# Mutants of a nanobody designed against acylphosphatase

The target was acylphosphatase from Candidatus Beckwithbacteria bacterium.

Target sequence: MKKHLNITITGRVQGVGFRFFVKSLATKFNLSGFVKNQINGSVYLEIEGDTPNIEEFLVKIKQGPRNAKVQDFKIEEVKIKNFASFEILR

Starting nanobody, numbered sequentially along its chain: EVQLVESGGGLVQAGGSLRLSCAASGSLSGIILMGWYRQAPGKQRVVVASISSGGYTGYSNSVKGRFTISRDNAKNTVYLQMNSLKPEDTAVYYCWLQLLDSSLYWGQGTQVTVSS

A model of the two together, with the target as the first chain:
Amino acid sequence: MKKHLNITITGRVQGVGFRFFVKSLATKFNLSGFVKNQINGSVYLEIEGDTPNIEEFLVKIKQGPRNAKVQDFKIEEVKIKNFASFEILR
Amino acid sequence: EVQLVESGGGLVQAGGSLRLSCAASGSLSGIILMGWYRQAPGKQRVVVASISSGGYTGYSNSVKGRFTISRDNAKNTVYLQMNSLKPEDTAVYYCWLQLLDSSLYWGQGTQVTVSS
Repeated sequence: MKKHLNITITGRVQGVGFRFFVKSLATKFNLSGFVKNQINGSVYLEIEGDTPNIEEFLVKIKQGPRNAKVQDFKIEEVKIKNFASFEILR
Repeated sequence: EVQLVESGGGLVQAGGSLRLSCAASGSLSGIILMGWYRQAPGKQRVVVASISSGGYTGYSNSVKGRFTISRDNAKNTVYLQMNSLKPEDTAVYYCWLQLLDSSLYWGQGTQVTVSS
């Protein structure tokens, strides 16, 4: 079953390669959407794809890349938007 | 109203084992992830292990191969089996739970002390 999640990640998550890490995993798990840094220091992403792929993605994103310290997730499910690809946004 | 109750911490010698448990109760619909953080003295909390509702697991590199996370869905309980313990594993271990449309819920923590 296909889902769409909006995710806000807080902690030491900017300036540590996090957006590239997210895009790499999203591509690996056939997820579409986007990721961006937010002004308040958080990372925001939206992902769409099959539930099993999203679950694998989430456990890996929770770790983060080597220099990141993920402290909190906020996750919201919303309606499918049918993104065509996964992109890094500014 | 979510309550997380941790147990299983204690003092153990290096090379030993401990099993942590965390029972969740309250308004639990929409569980996405459960897991464990730890906080060593003078350091920030770091992720140790996580498990999804479908059973996918993730581990920090420092514990991979030594620690195993598991869950009992009927009891809403998550476990952390910690083998081959080292002094650097000494920390307060926090159970956490992620619900949909919410921030994380945290337990009170359980102390694990590994002596050399």

All structures and changes in binding described here were predicted computationally, and none was measured.

## 1. S53V

S53V, in CDR2 of the starting design, was predicted to diminish binding sharply. The serine had hydrogen-bonded to E55 on a target helix, and the mutant could not be placed on the target with confidence. Valine has no hydroxyl, so it probably left that carboxylate short of a donor.

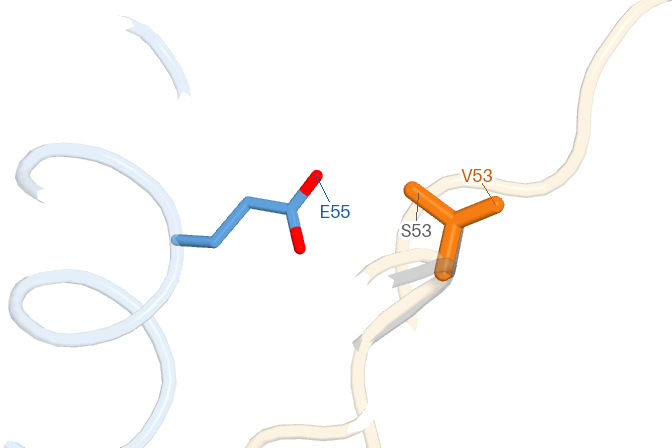
S53V is overlaid on the parent's pose beside target E55, with the old side chain gray, the new one orange and target residues blue. Dashes in these pictures mark polar contacts in a single prediction; some don't hold up in repeat predictions, and the text doesn't count them.

## 2. L33N+Y56W

Predicted binding fell steeply with L33N+Y56W. In CDR1, L33 had packed against target L58 and F73, while Y56 in CDR2 had lain across target P52, E55, E56 and V59. No reliable pose emerged. Asparagine may be too polar for the first site, or tryptophan too bulky for the second.

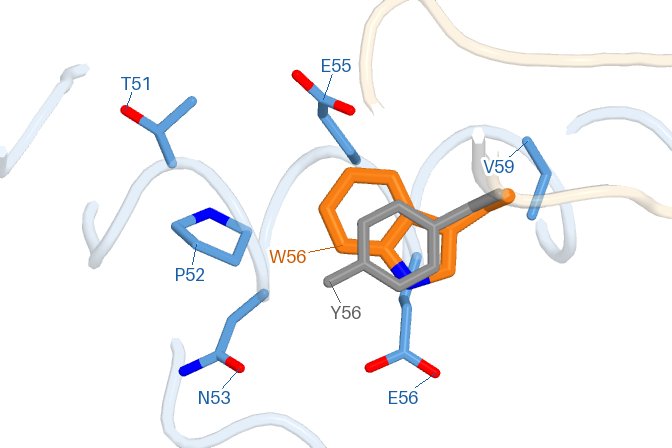
Y56W is shown on the parent's pose with target P52, E55, E56 and V59.

## 3. L100D

The CDR3 edit L100D was predicted to diminish binding greatly. Leucine had rested against I75, E76 and E77 on a target strand. The mutant's position was uncertain, but aspartate would remove nonpolar surface and bring a negative charge near two glutamates, a plausible source of repulsion.

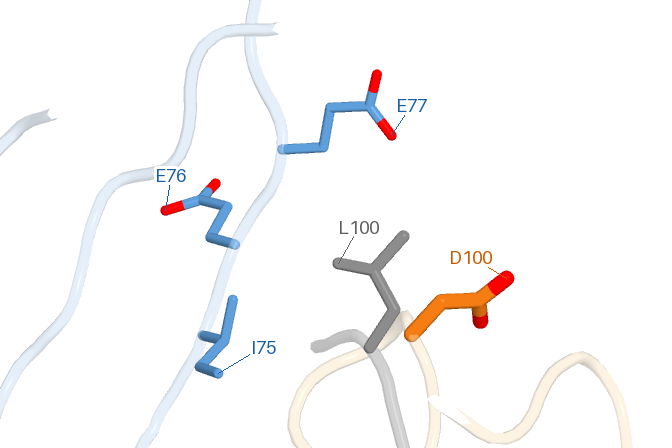
L100D is superimposed on the parent's pose near target I75, E76 and E77.

## 4. L33N+L104M

L33N+L104M caused a large drop in predicted binding. L104, in CDR3, had packed against target D72, and the mutant gave no dependable pose. Methionine is the more conservative replacement, which cast suspicion on the polar asparagine facing target L58 and F73, although L33N was never tested alone.

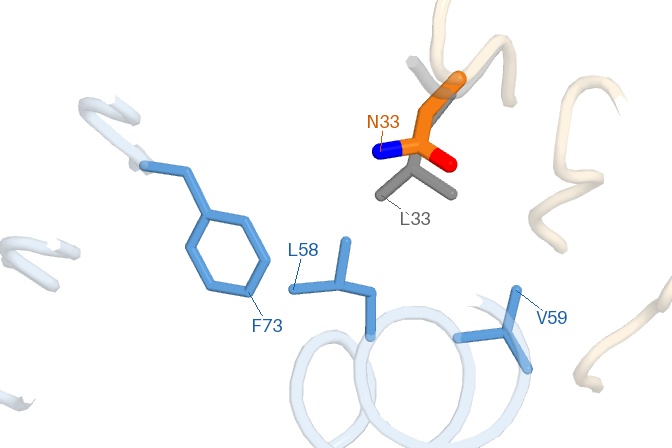
L33N appears on the parent's pose alongside target L58, V59 and F73.

## 5. G58D

With G58D, binding was predicted to diminish markedly. This CDR2 glycine had made only glancing contact with target V59 and Q63, yet its replacement left the complex poorly defined. A glycine with few contacts can still matter, and here it may have let the nanobody approach the helix more closely than a side chain would allow.

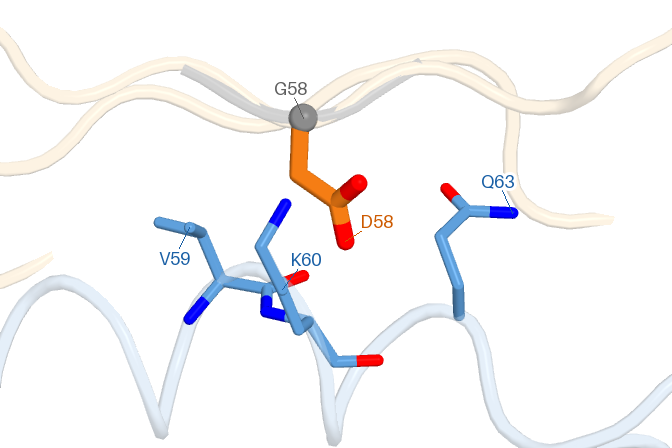
G58D is drawn on the parent's pose with target V59, K60 and Q63.

## 6. S50R+Q98I

Binding was predicted to be far weaker for S50R+Q98I. S50 in CDR2 had grazed target V59 and K62, and Q98 in CDR3 had packed against target F73 and I75. No trustworthy pose was obtained. A long, positive arginine could crowd the helix and repel target K62, but the branched isoleucine could also have fitted poorly.

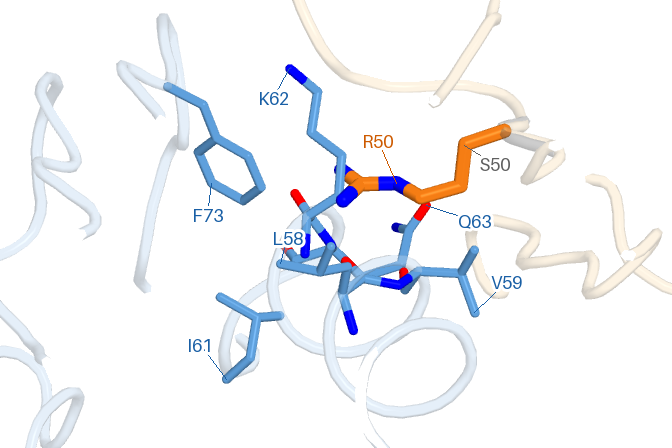
S50R is placed on the parent's pose among target L58, V59, K62, Q63 and F73.

## 7. Y56V+G58M

Y56V+G58M was predicted to diminish binding severely. Valine would cover less of the target helix than Y56 had, while methionine would add bulk where G58 had skirted target V59 and Q63. With the mutant's placement unresolved, either change could have been responsible.

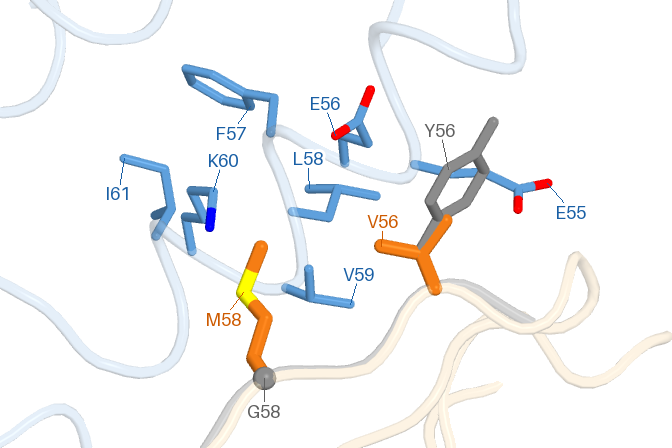
Y56V and G58M are overlaid on the parent's pose beside target E55, E56, L58, V59 and K60.

## 8. Q98F

A large loss of predicted binding followed Q98F. The glutamine had packed against target F73 and I75, nonpolar neighbors that might seem to suit phenylalanine, but the mutant had no convincing pose. Together with mutant 6, this suggested that the site may need glutamine's slender shape or its amide more than extra hydrophobicity.

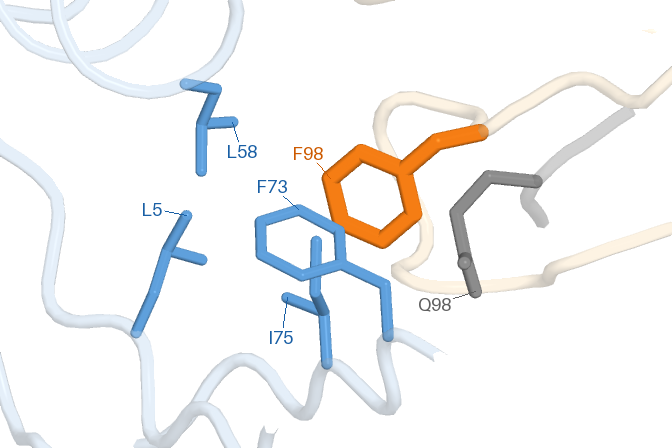
Q98F is shown with target L5, L58, F73 and I75.

## 9. S53Y+Y56D

S53Y+Y56D was predicted to diminish binding substantially. It replaced the small serine bonded to target E55 with a large ring, and put a carboxylate where Y56 had covered target E55 and E56. The pose was unreliable, so crowding and charge repulsion both remained possible explanations.

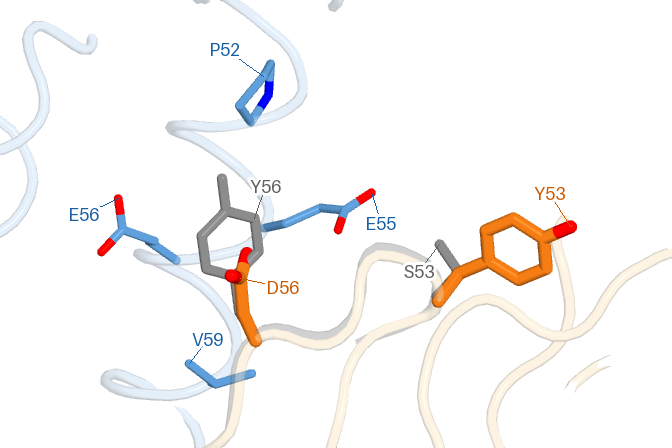
Y56D and S53Y are superimposed on the parent's pose near target P52, E55, E56 and V59.

## 10. S52G+G58S

For S52G+G58S, predicted binding was much weaker. S52, in CDR2, had both packed against and hydrogen-bonded to target E55, and glycine offers no side chain for either role. The second edit added one close to target V59 and Q63. The mutant was not placed with confidence, and the two effects could not be separated.

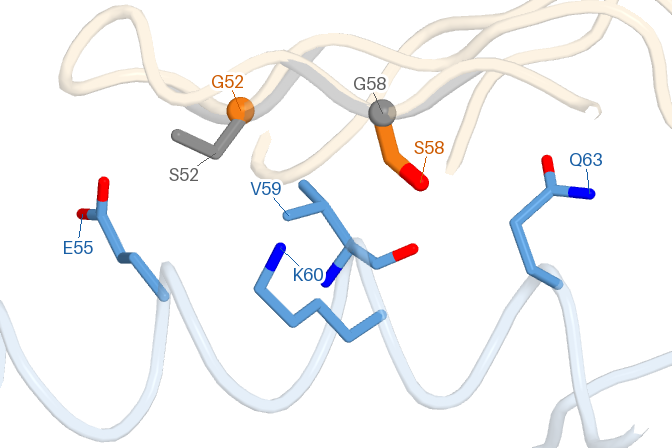
S52G and G58S are drawn on the parent's pose with target E55, V59, K60 and Q63.

## 11. S53V+G54S

S53V+G54S was predicted to boost binding, and this mutant became the parent. V53 only brushed target E55, but S54 kept the glycine's backbone hydrogen bond to that residue and added one from its hydroxyl. Since S53V alone had been strongly unfavorable, G54S accounted for the rescue, probably by supplying the missing donor from the next position.

Elsewhere, framework Y37 and V46 gained packing against target Q71 and K69, respectively. S102 in CDR3 formed a backbone-to-backbone bond with target I75, while L100 lost its packing against target E77.

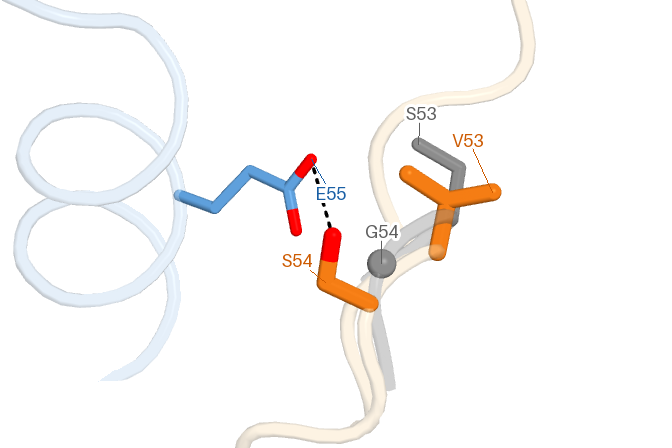
G54S and S53V are shown beside target E55.

## 12. Y56W+S103G

Relative to the new parent, Y56W+S103G was predicted to diminish binding sharply. Y56 had packed against target E55 and E56, and S103 in CDR3 had lightly touched target D72, F73 and K74. No dependable pose remained. Tryptophan may have fitted the helix poorly, as suspected in mutant 2, or glycine may have loosened CDR3.

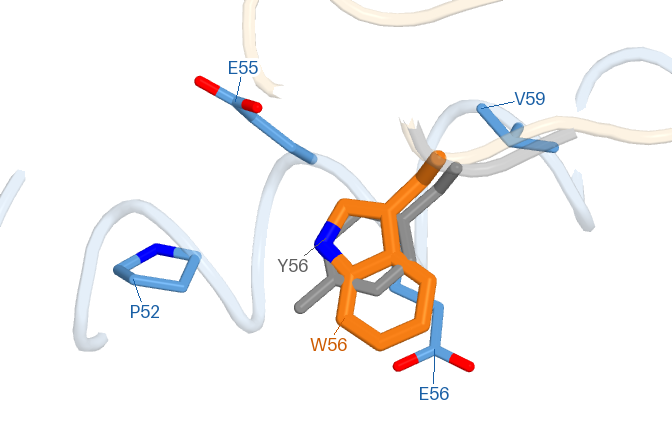
Y56W is shown with target P52, E55, E56 and V59.

## 13. Y56I+L99R

Predicted binding diminished with Y56I+L99R. I56 retained the tyrosine's packing against target E55 and E56 and also reached target V59. In CDR3, L99 had lacked any consistent target contact, and R99 merely grazed target I75. The framework lost the packing of Y37 against target Q71 and of V46 against target K69, which may have outweighed the local gain.

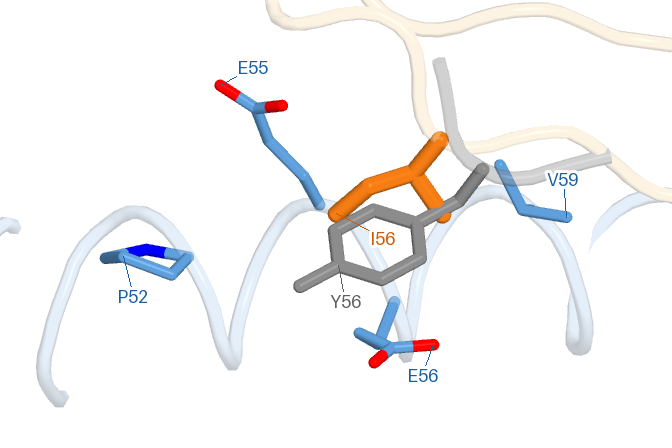
Y56I is drawn beside target P52, E55, E56 and V59.

## 14. T57A

T57A, in CDR2, was predicted to diminish binding. Threonine and alanine both made only marginal contact with target V59, so the local contacts did not explain the result. Farther away, Q98 gained a hydrogen bond to the backbone of target F73, and L100 packed against target E77. However, S102 lost its backbone bond with target I75 and D101 came close to the like-charged target E76, hinting at a less favorable CDR3 position.

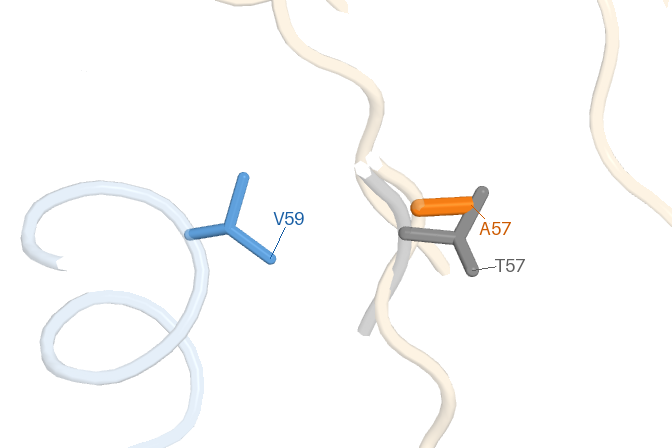
T57A is shown next to target V59.

## 15. Y56I

On its own, Y56I was predicted to diminish binding greatly. Like the tyrosine, isoleucine packed against target E55 and E56, but it did not reach target V59 as it had in mutant 13. Y37 lost its hydrogen bonds to target K62 and the backbone of target Q71, along with its packing against the latter.

Q98 gained a bond to the backbone of target F73, and L100 gained packing against target I75 and E76. These additions apparently could not offset the loss of the framework anchor.

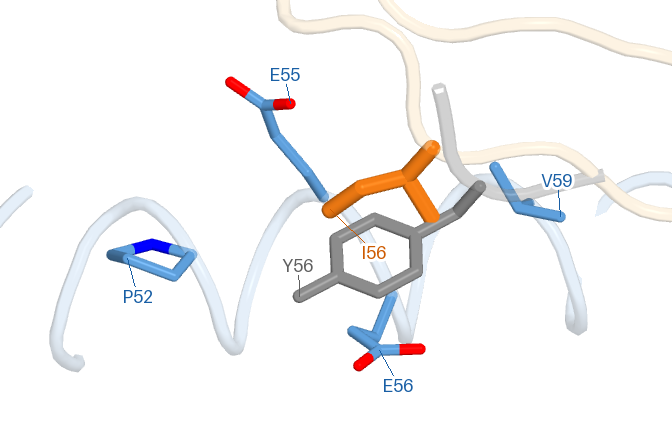
Y56I appears with target P52, E55, E56 and V59.

## 16. L100Y+L104W

L100Y+L104W produced a steep decline in predicted binding. L100 had only skimmed target L5, I75 and E77 in this parent, whereas Y100 packed against target L5. W104 still packed against target D72 but lacked the leucine's backbone hydrogen bond to it.

S102 gained a bond to the backbone of target I75. In the framework, however, Y37 and V46 lost their packing against target Q71 and K69, and R45 lost its backbone bond to target Q71. The two larger rings may have shifted the nanobody away from that end of the strand.

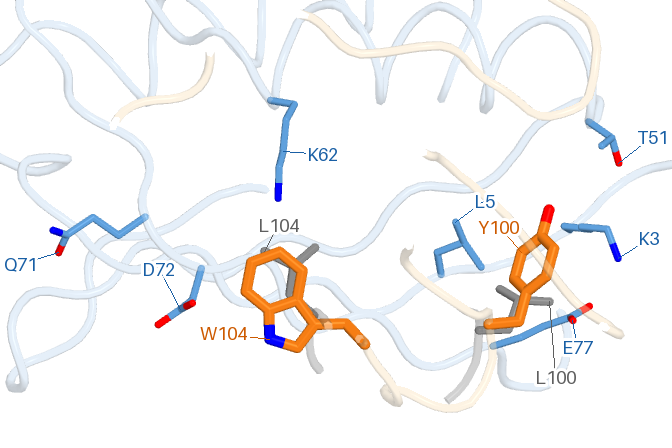
L100Y and L104W are shown with target K3, L5, Q71, D72 and E77.

## 17. L33W+G58L

Binding was predicted to diminish drastically with L33W+G58L. In the parent, L33 had packed against target L58, V59 and F73, and the backbone of G58 had hydrogen-bonded to target Q63. The mutant's pose was uncertain. Both edits added bulk at close contacts, so crowding was a plausible cause, though neither could be singled out.

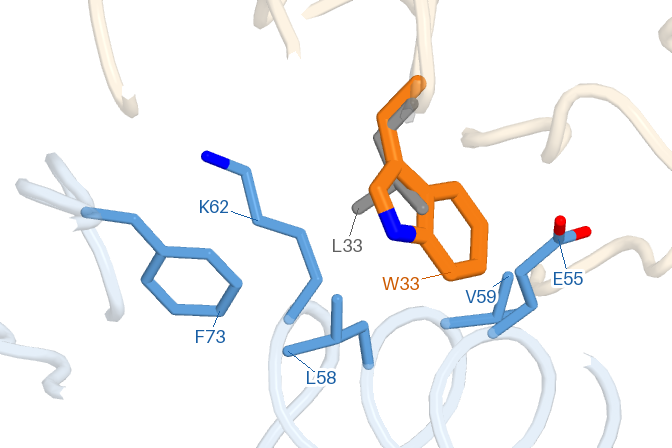
L33W is overlaid on the parent's pose among target E55, L58, V59, K62 and F73.

## 18. Y56I+L104S

Y56I+L104S was predicted to boost binding and was carried forward as the parent. I56 packed against target E55, E56 and V59. S104 kept the backbone hydrogen bond to target D72 and exchanged the leucine's packing for a side-chain bond to that residue. L100 gained packing against target E77, while V46 lost its packing against target K69.

Because Y56I alone had been strongly unfavorable, L104S made the difference in this background. A small hydroxyl probably suits the target's aspartate better than a hydrocarbon side chain does.

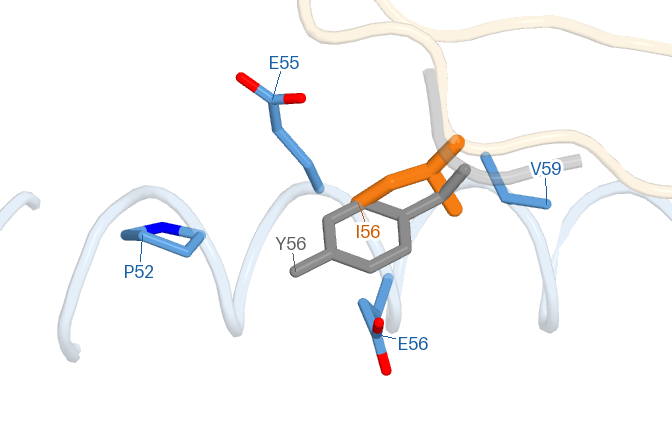
Y56I is shown against target P52, E55, E56 and V59.

## 19. S103N

Adding S103N boosted predicted binding, and the edit was kept. Serine had made only slight contact with target D72, F73 and K74, whereas the longer asparagine packed against target K74. I32 in CDR1 shifted its packing from target I75 to target L58, and Y37 and L100 lost packing against target Q71 and E77, respectively. Better coverage of the lysine may explain the gain, although these other shifts left the cause uncertain.

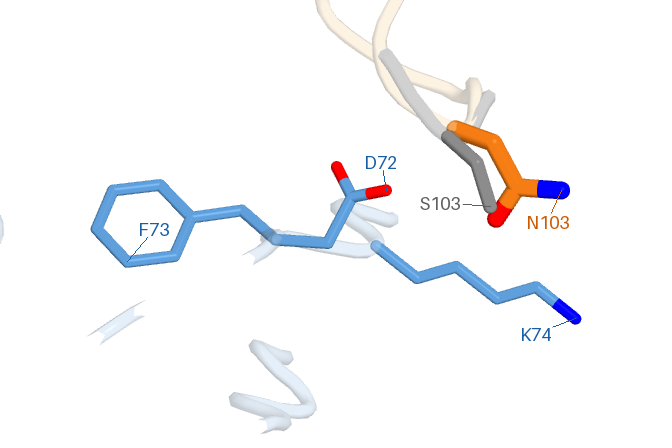
S103N is drawn with target D72, F73 and K74.

## The resulting design

The best design overall was mutant 19, carrying S53V+G54S+Y56I+S103N+L104S. It was predicted to bind far better than the starting nanobody, and its interface was modelled with confidence.

Final sequence: EVQLVESGGGLVQAGGSLRLSCAASGSLSGIILMGWYRQAPGKQRVVVASISVSGITGYSNSVKGRFTISRDNAKNTVYLQMNSLKPEDTAVYYCWLQLLDSNSYWGQGTQVTVSS

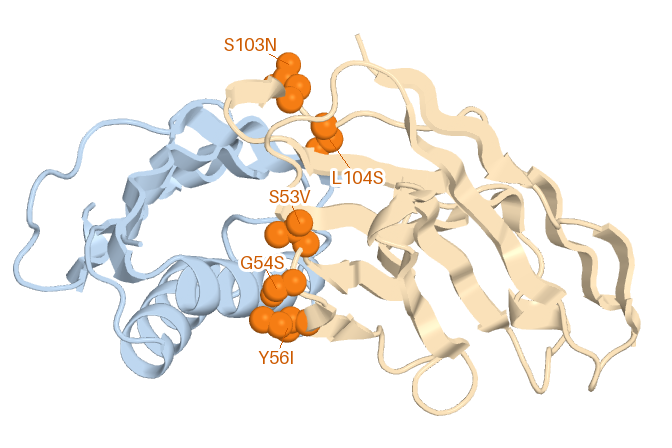
The whole final complex is shown with the target pale blue, the nanobody pale orange and side chains that differ from the start as orange spheres.

## What the predictions favor

On the target helix, the predictions favored small hydroxyl donors around E55, supplied by nanobody S52 and S54. Nonpolar side chains covered the neighboring surface, with I56 against target E55, E56 and V59, I32 against target L58 and W96 against target K62. Framework Y37 linked target K62 to the backbone of target V70 and Q71, supported by backbone bonds from R45 to target Q71 and from S60 to target Q63.

Along the target strand, the predictions favored backbone pairing and modest polar side chains. Nanobody D101 and S102 paired with the backbone of target I75, Q98 lay against target F73 and I75, N103 covered target K74, and S104 hydrogen-bonded to target D72 and the backbone of target F73. L100 added a nonpolar contact with target L5.

The predictions argued against aspartate at nanobody position 100, phenylalanine at 98, alanine at 57 and changes that disturbed the hydrogen bonds of Y37. Every mutant that replaced nanobody G58 or L33, or introduced a new aromatic ring, also fared poorly, though mostly with a second edit present. Finally, S53V and Y56I were favored only alongside G54S and L104S, respectively, so neither should be adopted alone.